Interviewer: The target is an Hpt domain-containing protein from Phyllobacteriaceae.

Target sequence: MTQMNDSRTDLIDGRHLDRQTMGDPRLAAELLGMFVVQLDAALRELADAGPQRRIAIAHALKGTARSLGIPAVADCAVALESPLADRTIVDRLSRITALLREEVGRRESHPG

Starting binder: PEEAREAMRQILREFKEAIADPDADKDEFLAELRKKYPKETPGPAFDFLMGFVKANFEAFQLLRSQ

Modelled complex:
């Protein structure tokens, strides 16, 4: 019950994304898909990144997540910038990425 | 509004073509986009897309080469 904000229904601020894409569902799906690719690359690099690289990765993810309206990723990115960041943040980001991948797949199958 | 949506779609197409070219340079690509879409560009949606391209160009270019 006390799940972190990684449920599918909480991931995307639909009004924000709709504004950013002017109501174009194909554009929205494409941008989200590109973000999933960015997230996958970031997760691979975070596996053995040092602190400076982790912070750089987190900064980039935070910007894109806020622009698309994906607060769960932005929150993870803020946490990754902390010197107290640990593996649990990376594990959470991985779970969120999997949920986003499923959502992108749904949008590509039903673009309306 | 439809002209603005088409512009954003075109920018994404050009971005995907640019990252497929290992010789393409991020700063040159961004400079060309700013020349093509100056003051008439649709506000926050265009700003978002330019920022997205800027943040992700080299990462996607690298992924395409693998």
């Amino acid at each position: 019950m006390t799940q972190m904000n990684d449920s599918r229904t909480d991931l995307i601020d639909g009004r924000h994304l709709d504004r950013q894409t002017m109501g174009d569902p194909r554009l929205a799906a494409e941008l989200l898909g590109m973000f999933v690719v960015q997230l996958d690359a970031a997760l691979r690099e975070l596996a053995d990144a040092g602190p400076q690289r982790r912070i750089a990765i987190a900064h980039a993810l935070k910007g894109t997540a806020r622009s698309l309206g994906i607060p769960a990723v932005a929150d993870c990115a803020v946490a990754l910038e902390s010197p107290l960041a640990d593996r649990t943040i990376v594990d959470r980001l991985s779970r969120i990425t999997a949920l986003l991948r499923e959502e992108v797949g749904r949008r590509e199958s039903h673009p309306g | 509004p439809e002209e603005a949506r088409e512009a954003m779609r075109q920018i994404l197409r050009e971005f995907k073509e640019a990252i497929a070219d290992p010789d393409a340079d991020k700063d040159e690509f961004l400079a060309e986009l700013r020349k093509k879409y100056p003051k008439e560009t649709p506000g926050p949606a265009f700003d978002f897309l330019m920022g997205f391209v800027k943040a992700n160009f080299e990462a996607f270019q690298l992924l395409r080469s693998q």

Every structure and outcome here is a model's prediction, not a laboratory measurement. What does F60Y do, on the binder's third helix?

Designer: Computed binding stays about level. F60 rests against the target's M34 and V37. Tyrosine keeps V37, reaches Q38 and hydrogen-bonds to the backbone of M34, but that exchange brings no clear gain. The starting binder remains the working design.

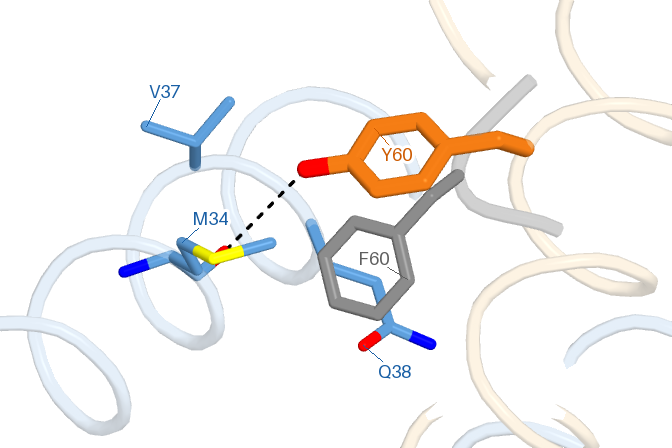
F60Y beside target M34, V37 and Q38, with the old side chain gray, the new one orange and the target's residues blue. Each close-up shows one of several predicted models, with close polar atoms joined by dashes; some don't hold up in repeat predictions, and the text doesn't count them.

Interviewer: What about P44S, on the same helix?

Designer: It is predicted to be tolerated, with no real benefit. Proline and serine both just graze the target's Q20, so the interface seems to ask little of this position. P44 stays.

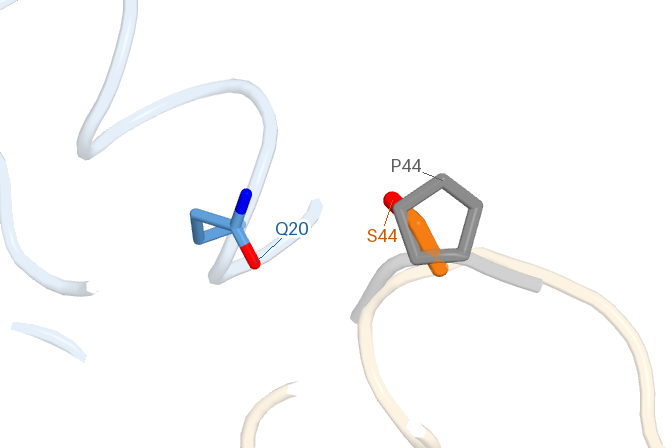
P44S near target Q20.

Interviewer: And K16S, on the first helix?

Designer: Predicted affinity hardly moves. K16 lies against the target's E30 and forms a salt bridge with it, whereas serine only brushes M34. Meanwhile, binder N56 picks up target T64, and binder L63 picks up target A42. Those gains may compensate, or the salt bridge may be worth little, as exposed ones often are. The edit is not kept.

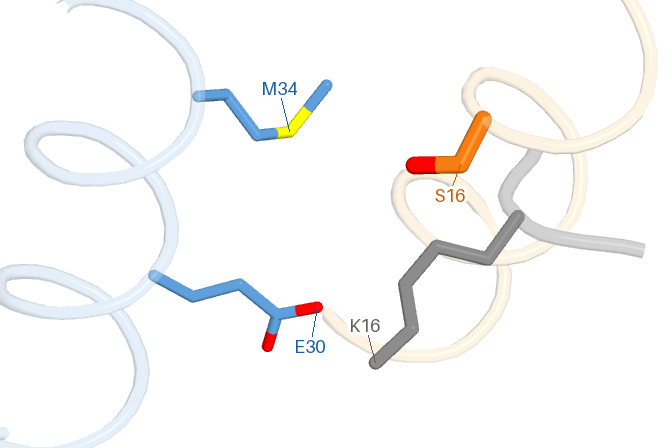
K16S with target E30 and M34.

Interviewer: How does L12V fare, one turn back along that helix?

Designer: It performs about the same in silico. Leucine touches the target's L27, E30, L31 and M34, while the shorter valine reaches only E30. Apparently a smaller hydrophobic side chain suffices in this design, but the working design keeps leucine.

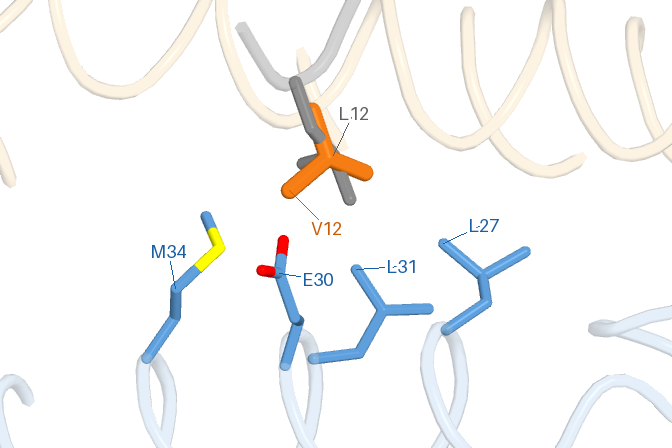
L12V with target L27, E30, L31 and M34.

Interviewer: What happens with F60M?

Designer: Computed binding goes up, and this becomes the working design. Methionine gives up the ring's contacts with target M34 and V37 and finds no steady partner in this step. Elsewhere, binder A59 meets target Q38, while binder L62 settles against target A56 and forms a backbone hydrogen bond to R53. Replacing a rigid ring, which tyrosine also has, may let the end of the third helix sit more closely.

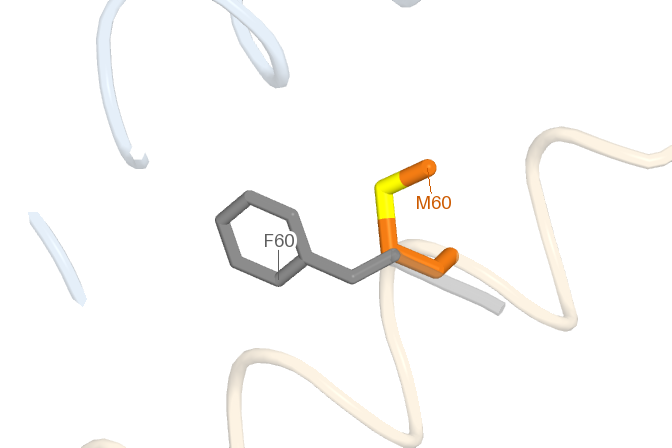
F60M, with the old binder laid onto the new pose and no target residue near enough to draw.

Interviewer: Back on the first helix, what does M8V do?

Designer: Predicted affinity falls, so M8 stays. Both side chains touch the target's M22 and L27, so the contacts alone don't explain it. Valine is shorter and less suited to a helix, and may fill this hydrophobic spot less well.

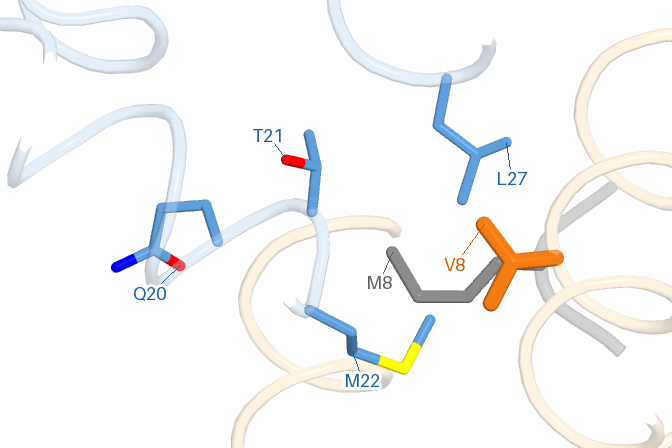
M8V with target Q20, T21, M22 and L27.

Interviewer: And R5H?

Designer: It is predicted to improve binding greatly, and it joins F60M in the working design. Like arginine, histidine hydrogen-bonds to the backbone of target M22 and lies against M22 and D24 in that loop. The differences are elsewhere. Binder R9 now leans on target L27 and R26, despite sharing R26's positive charge, while binder A4 loses its hold on M22 and binder F15 leaves M34. The compact ring may seat the helix better against the loop, though the contacts don't establish that.

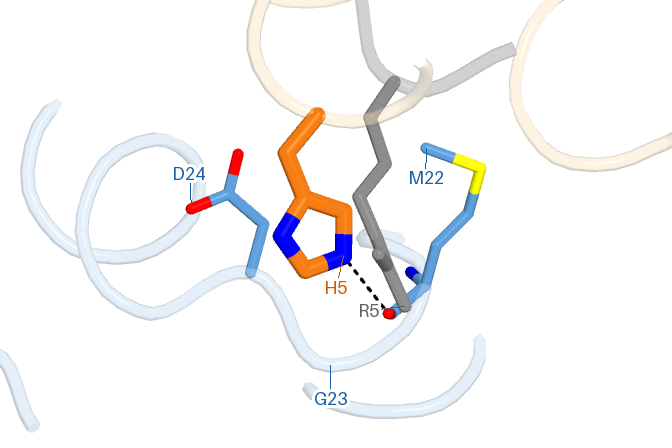
R5H beside target M22, G23 and D24.

Interviewer: What comes of L12G?

Designer: Computed binding goes down sharply. In the working design, L12 covers the target's E30 and L31, whereas glycine merely skims M34. Binder N56 also loses target M34, and binder L63 loses Q38. Valine was tolerated in the earlier design, so the likely trouble is having no side chain at all, which removes packing and tends to destabilize a helix. L12 stays.

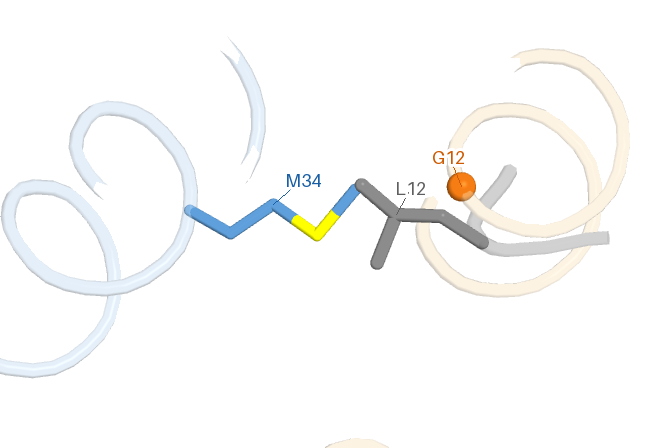
L12G near target M34, with the old binder laid onto the new pose.

Interviewer: How about N56Y, on the third helix?

Designer: It underperforms badly in silico and is dropped. Asparagine sits against the target's M34. Tyrosine keeps that contact, reaches Q38 and adds hydrogen bonds involving both. However, binder M8 loses target L27 and binder L49 loses target L31, while binder F15 returns to M34. The large ring may make its local contacts at the expense of the wider fit.

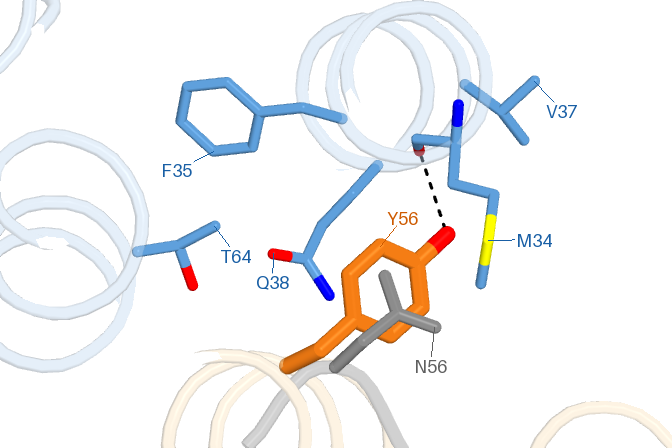
N56Y among target M34, F35, V37, Q38 and T64.

Interviewer: What does F29I do, on the second helix?

Designer: It is predicted to impair binding, so F29 stays. Neither residue has a steady contact with the target, and binder A4 and L12 even gain contacts with target M22 and M34, respectively. The interface offers no clear explanation. Phenylalanine may help support the binder's own fold.

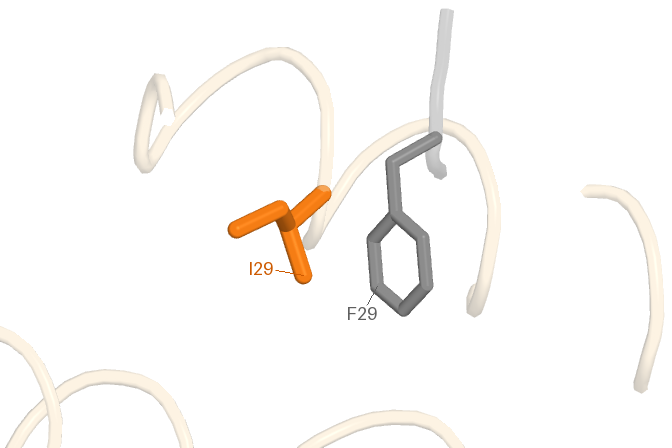
F29I, with the old binder laid onto the new pose and no target residue within drawing range.

Interviewer: And A55S, on the third helix?

Designer: Predicted affinity falls steeply. Either residue makes only glancing contact with the target's T64, yet binder L49, N56 and L63 lose target L31, M34 and Q38, respectively. Serine is more polar and favors a helix less than alanine does, which could unsettle this stretch. A55 is retained.

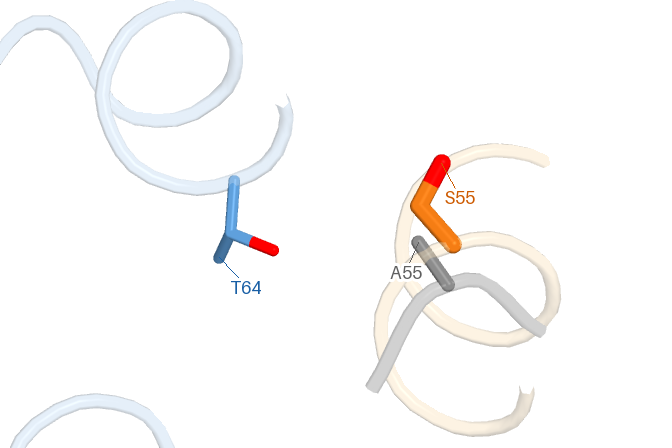
A55S near target T64.

Interviewer: What about A4L, near the binder's N-terminus?

Designer: It is predicted to be very damaging and is left out. Leucine presses against the target's M22, which alanine scarcely reaches. But binder M8 loses M22, R9 loses target L27, and L49 loses target L31. The added bulk may displace M8 and shift the first helix.

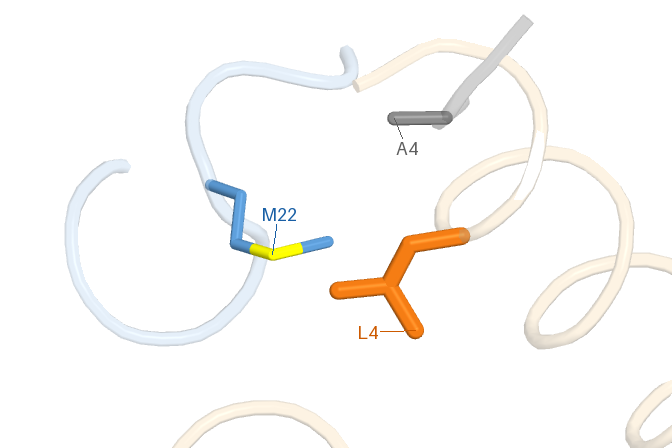
A4L beside target M22.

Interviewer: How does L62F turn out, toward the other end?

Designer: Computed binding goes down by a wide margin. Both side chains lie on the target's A56 and I57, but the backbone hydrogen bond to target R53 disappears. Binder N56 trades its contact with M34 for a hydrogen bond to Q38, and binder R9 and L49 lose target L27 and L31. The ring may be too bulky to sit as leucine does, so L62 stays.

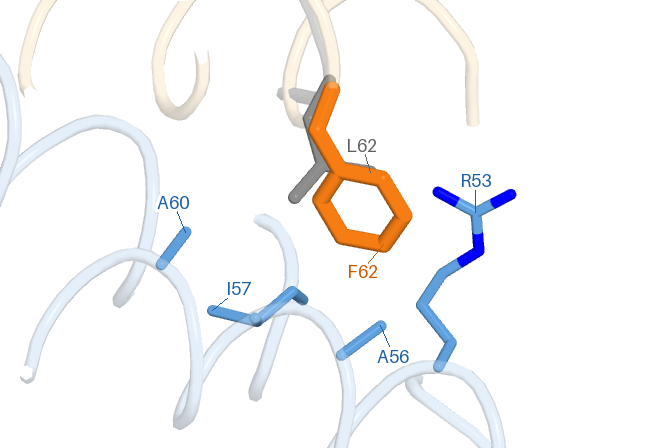
L62F with target R53, A56, I57 and A60.

Interviewer: What happens with H5K?

Designer: It is predicted to impair binding severely, so H5 stays. Lysine keeps the hydrogen bond to the backbone of target M22 and the contacts with M22 and D24. Yet binder R9, L49 and N56 lose target L27, L31 and M34. Arginine and lysine both trail histidine, which suggests that its ring suits this loop better than a long, positively charged chain, even beside the acidic D24.

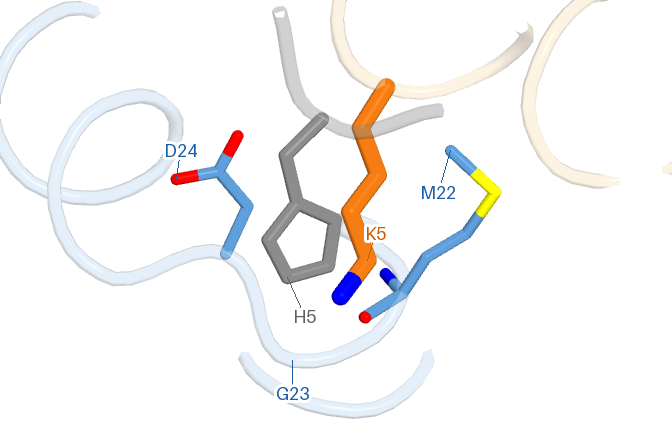
H5K beside target M22, G23 and D24.

Interviewer: And L63K, near the end of the third helix?

Designer: Predicted affinity drops a long way. Leucine nestles among the target's Q38, A41, A42, E45 and I57. Lysine makes no lasting contact, even with E45 available for a salt bridge, and binder F52 also loses target L68. This largely hydrophobic patch probably accommodates a charge poorly. L63 is kept.

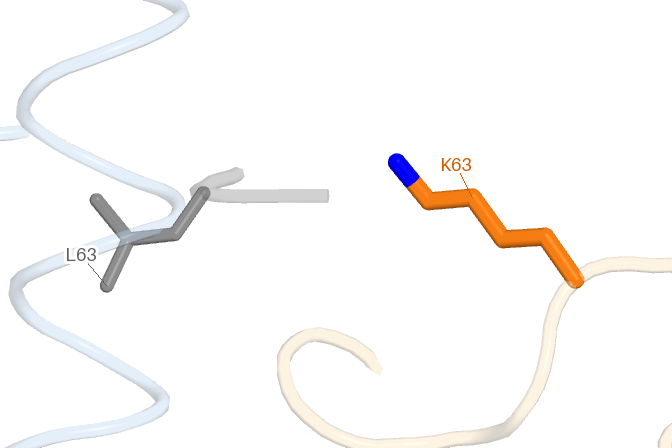
L63K, with the old binder laid onto the new pose and no target residue close enough to show.

Interviewer: What does N56A do?

Designer: It heavily underperforms the working design in silico and is set aside. Alanine gives up asparagine's contact with target M34 and only grazes Q38. Binder A59 loses Q38, and binder L49 loses L31. Since tyrosine also fares poorly, the position may need a medium-sized or polar side chain.

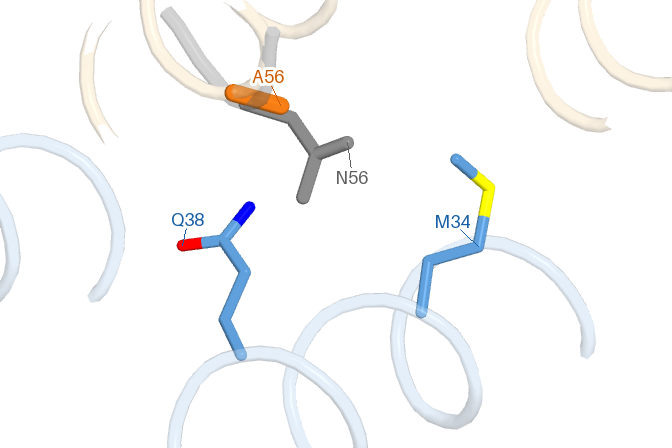
N56A with target M34 and Q38.

Interviewer: Which design is best overall?

Designer: The one carrying R5H+F60M. It far outperforms the starting binder in silico, and its predicted interface is confident.

Final sequence: PEEAHEAMRQILREFKEAIADPDADKDEFLAELRKKYPKETPGPAFDFLMGFVKANFEAMQLLRSQ

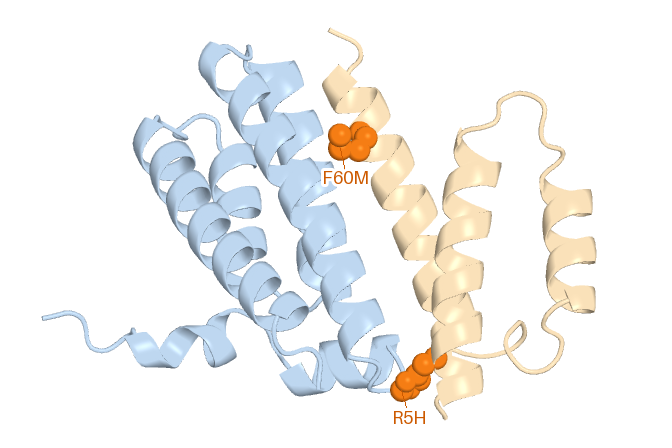
The final complex, with the target pale blue, the binder pale orange and the side chains changed by R5H+F60M as orange spheres.

Interviewer: What does this target want from a binder?

Designer: The predictions favor a mostly hydrophobic face built from two helices. On the first, they favor histidine at 5 against the target's M22 and D24, methionine at 8 against M22 and L27, and a hydrophobic side chain at 12 near L31. Binder K16's salt bridge to E30 looks dispensable, at least in the starting design.

On the third helix, binder F48, L49 and F52 cover the target's L31 and nearby residues, though no edit tests them directly. The predictions favor asparagine at 56 against M34, flexible methionine over a ring at 60, and leucines at 62 and 63 for the target surface around I57.

They argue against extra bulk at binder positions 4, 56 and 62, positive chains at 5 and 63, valine at 8, glycine at 12 and alanine at 56. They also favor keeping F29 and A55, despite little or no target contact. A new local contact is a poor guide on its own, since many of the most damaging edits also part binder L49 from target L31, a possible sign that the whole fit has shifted.